Interviewer: The target is the HSR domain of human Sp110 nuclear body protein: MFTMTRAMEEALFQHFMHQKLGIAYAIHKPFPFFEGLLDNSIITKRMYMESLEACRNLIPVSRVVHNILTQLERTFNLSLLVTLFSQINLREYPNLVTIYRSFKRVGA

The starting nanobody, numbered sequentially like the target, is: QLQLVESGGGLVQAGGSMRLSCAASGSISDDLMGWHRQAPGKQRELVAAIFIGITYYDDSVKGRFTISRDNTKNTVYLQMNSLKVEDTAVYYCARLATKSYEFDYWGQGTQVTVSS

Modelled complex:
Amino acid sequence: MFTMTRAMEEALFQHFMHQKLGIAYAIHKPFPFFEGLLDNSIITKRMYMESLEACRNLIPVSRVVHNILTQLERTFNLSLLVTLFSQINLREYPNLVTIYRSFKRVGA
Amino acid sequence: QLQLVESGGGLVQAGGSMRLSCAASGSISDDLMGWHRQAPGKQRELVAAIFIGITYYDDSVKGRFTISRDNTKNTVYLQMNSLKVEDTAVYYCARLATKSYEFDYWGQGTQVTVSS
């Protein structure tokens, strides 16, 4: 049995799962996406370094982002969404704004 | 510790409007904030929640209630319109835990009474 708080978290998680590919395509450059995740303890230093190395080896940024988001499914929490939709990320990744607006629809 | 103080409750006639306020003793800008209510003999239930601009409403209040937050005042609001007798309850503001090591923090509550 879910609490009402749990229901909101589950709906947001399900929506995150649905939007994961779109989020990855909105993240067109590594900085400041990976640094935001590291600085907010969303990813480990190992995950951060591996992601940057993948980008240096010319793996497309969107593929690196999709991989990291897939790993984060197991540890999904609302702090990921705070970090993802920070004012810095919304400014630096304009295509993320439409996705953020779709999250507002989840509780409406 | 974070303290939450509700205000704005009272008596109102059915069809009327009321705005509740919840003042926090510290920053709540990144927090999951909720308004809950408890009618006599019933379980406390979530009415509305707000998280980084994302809002959630119980079906019984959609279109009538609006949750909002003013981060410069560390205050969460619940605008209640088209009030019904069944909205009568003690309304509580809460900062809800989003991490396993956190606690929920609750205000003392404010009574809302809707008369026919």
């Amino acid at each position: 049995m879910f609490t009402m708080t749990r229901a909101m978290e589950e709906a947001l998680f399900q929506h995150f799962m649905h939007q994961k590919l779109g989020i990855a395509y909105a993240i067109h450059k590594p900085f400041p996406f990976f640094e935001g995740l590291l600085d907010n303890s969303i990813i480990t230093k190992r995950m951060y370094m591996e992601s940057l190395e993948a980008c240096r080896n010319l793996i497309p940024v969107s593929r690196v982002v999709h991989n990291i988001l897939t790993q984060l499914e197991r540890t999904f929490n609302l702090s990921l969404l705070v970090t993802l939709f920070s004012q810095i990320n919304l400014r630096e990744y304009p295509n993320l704004v439409t996705i953020y607006r779709s999250f507002k629809r989840v509780g409406a | 510790q974070l303290q939450l103080v509700e205000s704005g409750g009272g008596l109102v006639q059915a069809g009327g409007s009321m705005r509740l306020s919840c003042a926090a003793s510290g920053s709540i800008s990144d927090d999951l904030m909720g308004w809950h209510r408890q009618a006599p003999g019933k379980q406390r239930e979530l009415v509305a929640a707000i998280f980084i601009g994302i809002t959630y409403y119980d079906d019984s209040v959609k279109g009538r209630f609006t949750i909002s937050r003013d981060n410069t005042k560390n205050t969460v609001y619940l605008q209640m319109n088209s009030l019904k007798v069944e909205d009568t309850a003690v309304y509580y503001c809460a900062r809800l835990a989003t991490k396993s090591y956190e606690f929920d923090y609750w205000g003392q509550g404010t009574q809302v009474t809707v008369s026919s």

Designer: All structures and binding effects here are computed, and only experiments could confirm them.

Interviewer: What does A49W do in the binder's CDR2?

Designer: Predicted affinity is slightly higher, and this mutant becomes the reference. The starting design has no reliably modelled pose, whereas W49 rests against target M8. A large ring plausibly suits that methionine, though there are no earlier contacts to compare.

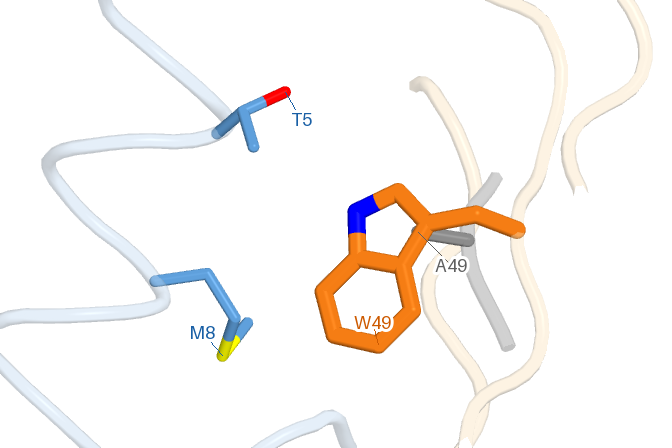
A49W near target T5 and M8, with the old side chain gray, the new one orange and target residues blue. In every panel, a dashed line is a polar contact in that particular model; the discussion ignores those that don't recur across predictions.

Interviewer: And Y56F, in the same loop?

Designer: Predicted binding is improved, so F56 stays. The ring keeps tyrosine's contacts with target M4 and M8 and adds G107. Dropping the hydroxyl probably suits these largely nonpolar surroundings.

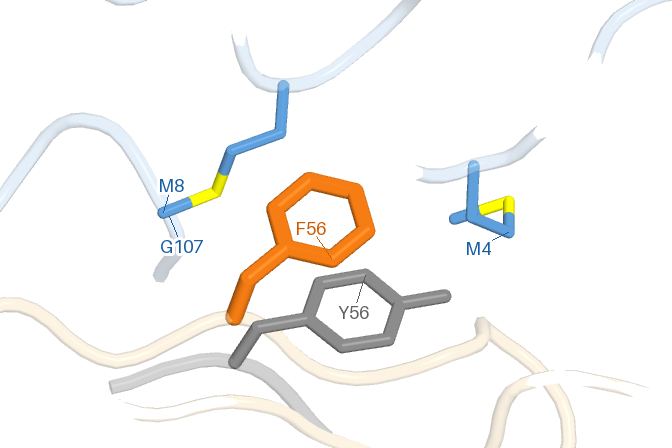
Y56F beside target M4, M8 and G107.

Interviewer: What about L96R in CDR3?

Designer: Predicted binding is essentially unchanged, and the reference keeps leucine. L96 lies against target T5, while arginine forms a salt bridge with target E9. Binder I52 also gains target F85, but binder F56 loses target M4, so gains and losses may cancel.

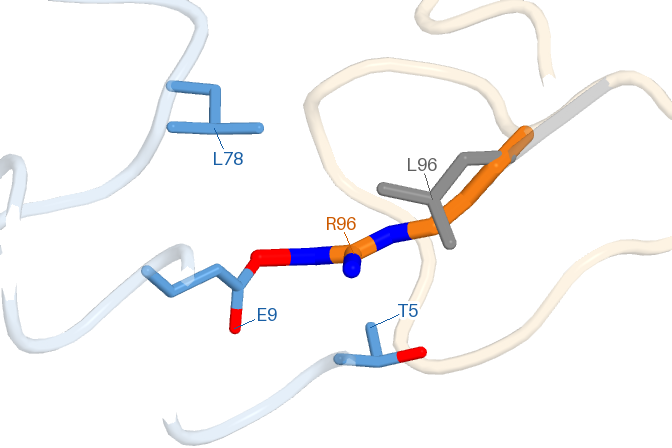
L96R with target T5, E9 and L78.

Interviewer: How does T98A+K99S fare, also in CDR3?

Designer: Predicted affinity stays about level, so neither is kept. A98 retains threonine's contact with target L78 and adds S79. S99 grazes that same serine, where lysine had no steady partner. New contacts elsewhere, with target F2, M4 and R6, bring no evident benefit.

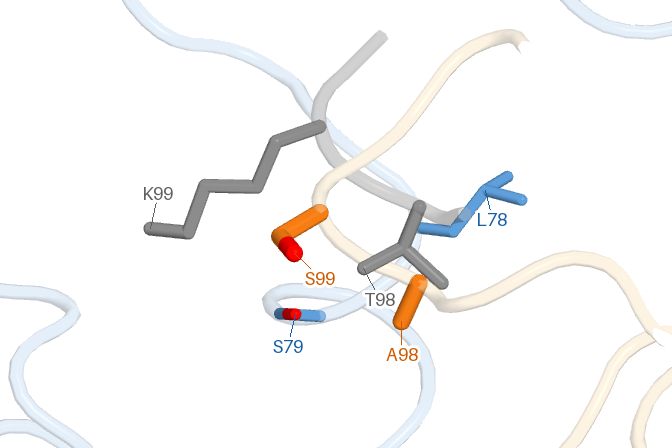
T98A+K99S beside target L78 and S79.

Interviewer: What happens with D30N+F51I, spanning CDR1 and CDR2?

Designer: This mutant is expected to be a stronger binder and becomes the reference. Position 30 loses its charge but still meets target V82. I51 keeps target L78 and V82 while giving up L81, and binder I52 shifts from target L81 to F85. A neutral residue and a smaller hydrophobe may fit this nonpolar helix better, but their effects cannot be separated.

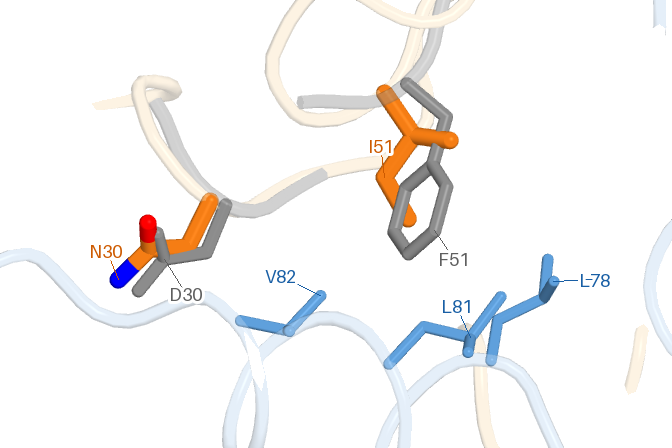
D30N+F51I with target L78, L81 and V82.

Interviewer: And G53E+D58W in CDR2?

Designer: There is little change in predicted binding, and the reference stands. Glycine only skims target Y100 and K104, whereas glutamate hydrogen-bonds to the first and forms a salt bridge with the second. W58 meets target M4, as aspartate does. Among other shifts, binder I52 loses target F85 and its backbone hydrogen bond to target Y100, possibly offsetting the new bonds.

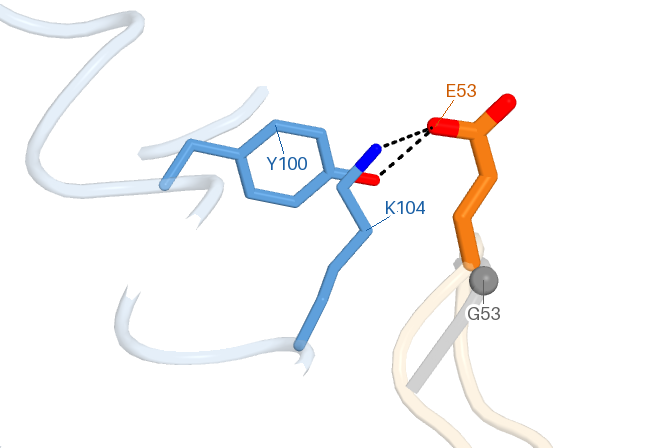
G53E beside target Y100 and K104.

Interviewer: What does L96R do on the present reference?

Designer: Here predicted affinity is higher, and R96 is carried forward. Leucine now only brushes target T5, so there may be less to lose in exchange for the salt bridge with target E9. Binder T98 and K99 also settle against target S79, while binder Y101 releases target E9 and L78. The same mutation made no real difference before D30N+F51I, so its value depends on the background.

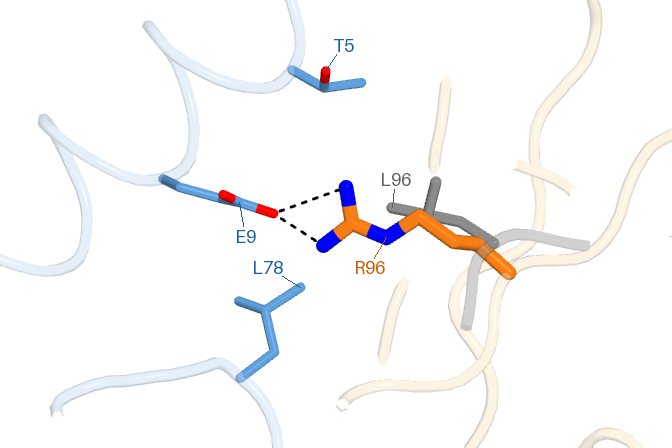
L96R near target T5, E9 and L78.

Interviewer: And K99S alone?

Designer: Predicted binding is about the same, so lysine remains. The shorter serine loosens contact with target S79, but binder T98 gains a hydrogen bond to that residue and binder Y101 reaches target F2, perhaps compensating.

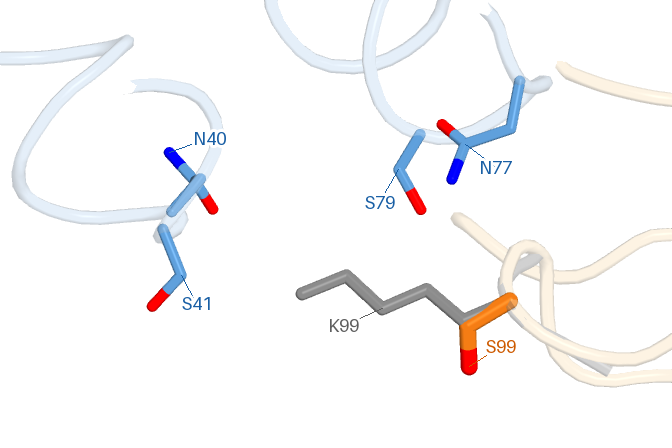
K99S with target N40, S41, N77 and S79.

Interviewer: What comes of F56I?

Designer: Predicted affinity is lower, and F56 stays. Phenylalanine spans target M8, L12, V106 and G107, while isoleucine reaches only M8. Binder W49 also loses its hold on that methionine. The ring's reach seems necessary to join target residues from both ends of the domain's sequence.

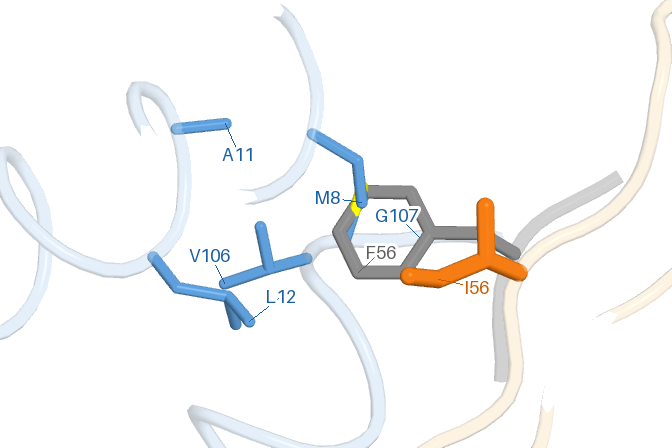
F56I among target M8, A11, L12, V106 and G107.

Interviewer: How about Y57V+D58F, just along the chain?

Designer: It is expected to be a weaker binder and is set aside. Y57 has no steady target partner, and valine scarcely reaches target G107. F58 meets target M4, as aspartate already does. Binder I52 loses target F85, which may contribute, but neither mutation can be blamed individually.

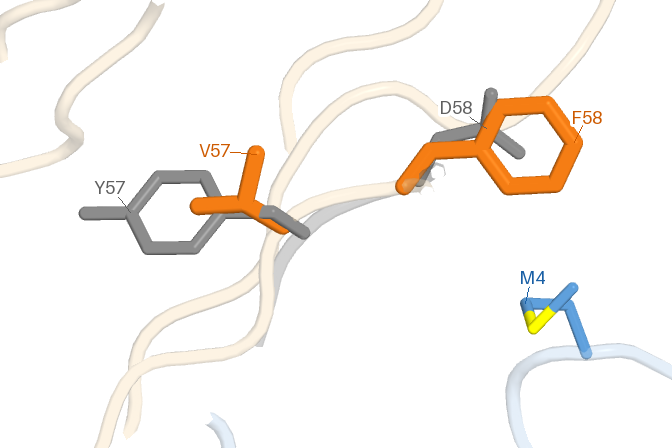
Y57V+D58F near target M4.

Interviewer: And I52L+D58W?

Designer: Predicted binding is reduced, so both are dropped. Leucine preserves isoleucine's contacts with target V82 and F85 and its backbone hydrogen bond to target Y100, and adds L81. Position 58 still lies against target M4, and further contacts appear elsewhere. The contacts do not explain this loss.

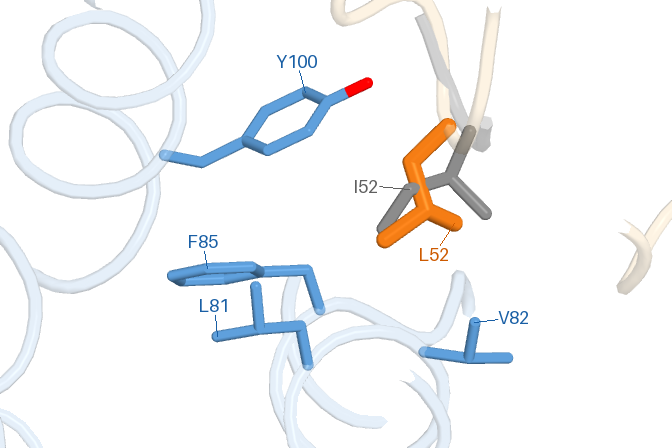
I52L with target L81, V82, F85 and Y100.

Interviewer: What does T98A do by itself?

Designer: It gives higher predicted affinity and joins the reference. Both threonine and alanine sit against target L78 and S79, so the contacts offer no clear reason. A smaller side chain may let the loop sit more comfortably, although T98A+K99S showed no gain in an earlier background.

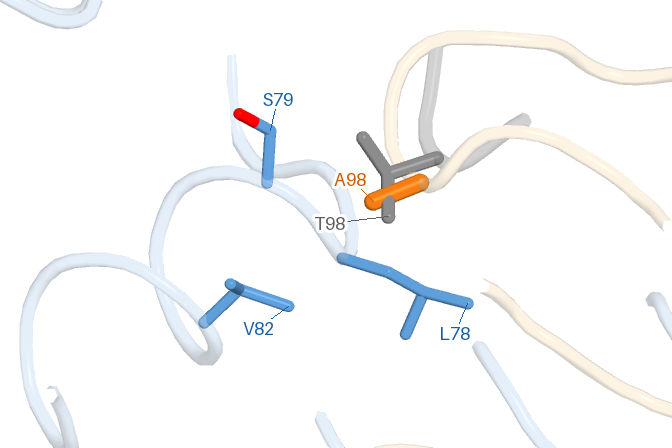
T98A beside target L78, S79 and V82.

Interviewer: What about W49F+G53R?

Designer: Predicted affinity is far lower, and the reference holds. There, W49 leans on target M8 and G53 lies close to target Y100 and K104, but the mutant cannot be placed reliably. Arginine might be repelled by target K104, which would fit glutamate being tolerated at that position, yet W49F could also contribute.

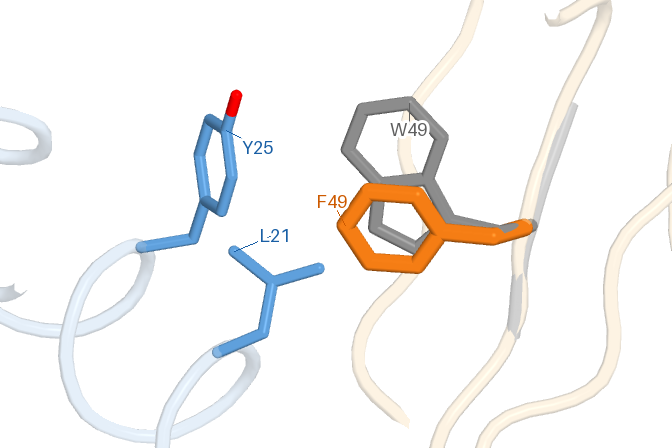
W49F with target L21 and Y25, the earlier binder overlaid on the new pose.

Interviewer: And W49A+I52F?

Designer: Predicted binding is reduced, and the pair is not kept. Alanine trades tryptophan's packing against target M8 for glancing contact with M4 and M8, while binder L32 picks up that M8 contact. F52 keeps target F85 and the backbone hydrogen bond to target Y100, but leaves V82 and presses against S86 and Y100. The ring may fit less well than isoleucine, though this pair does not isolate it.

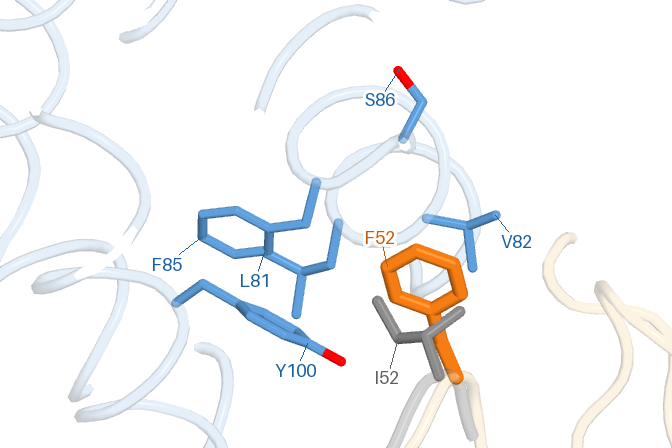
I52F among target L81, V82, F85, S86 and Y100.

Interviewer: How does W49A+K99S+S100G fare?

Designer: This mutant is expected to be a stronger binder, and all three mutations are kept. A49 again only grazes target M4 and M8, while binder L32 gains target M8 and L78. Position 99 still skims target N77 and S79, and binder position 100 has no steady partner as serine or glycine. Binder A98, however, gains a backbone-to-backbone hydrogen bond with target S79. Glycine's flexibility might allow that, but no single mutation can take the credit. Since W49A is tolerated here, I52F looks the likelier cause of the previous loss.

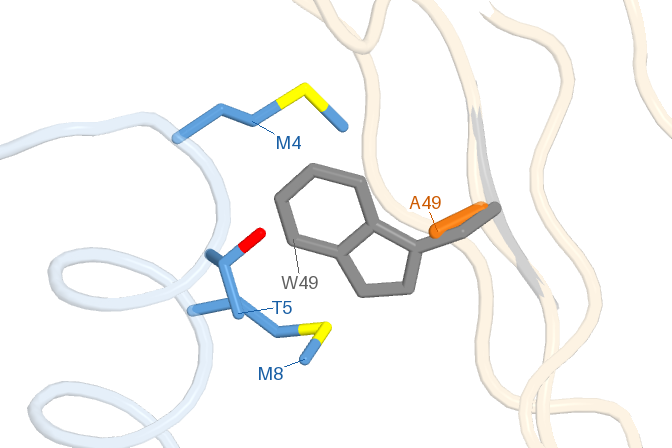
W49A beside target M4, T5 and M8.

Interviewer: Which design is best overall?

Designer: That one, with much higher predicted affinity than the start and a confidently modelled interface. It carries D30N+F51I+Y56F+L96R+T98A+K99S+S100G, with position 49 back to alanine: QLQLVESGGGLVQAGGSMRLSCAASGSISNDLMGWHRQAPGKQRELVAAIIIGITFYDDSVKGRFTISRDNTKNTVYLQMNSLKVEDTAVYYCARRAASGYEFDYWGQGTQVTVSS

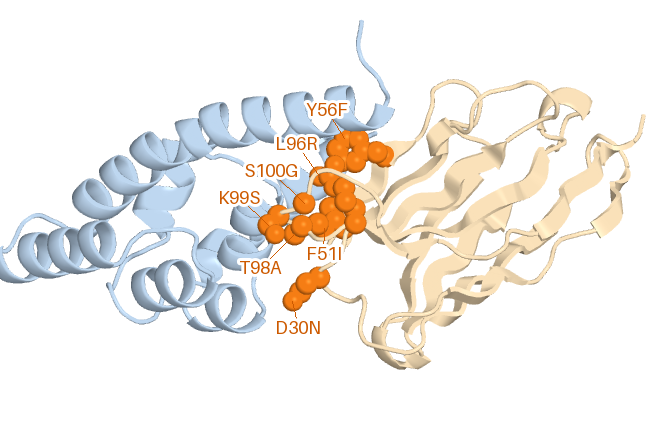
The final complex, with the target pale blue, the binder pale orange and side chains that differ from the start as orange spheres.

Interviewer: What does this target want from a binder?

Designer: The predictions favor a hydrophobic face, largely from CDR2, laid across the target's helices. Position 56 prefers phenylalanine to tyrosine or isoleucine, covering target M8, L12, V106 and G107. Isoleucines at 51 and 52 cover target L78, V82 and F85, with the backbone of 52 bonded to target Y100. Binder I54 meets target F103 and K104, binder L32 meets target M8 and L78, framework L46 meets target M4, and the binder's neutral N30 sits against target V82.

In CDR3, they favor arginine at 96 for target E9 and a small alanine at 98, whose backbone bonds to those of target L78 and S79. Both gains appear only in later backgrounds, and by the end position 49 no longer needs bulk.

They argue against removing the ring at 56 and, less certainly because the mutations come in pairs, against leucine or phenylalanine at 52, arginine at 53 and aromatics at 58. Extra contacts alone do not reliably raise predicted affinity.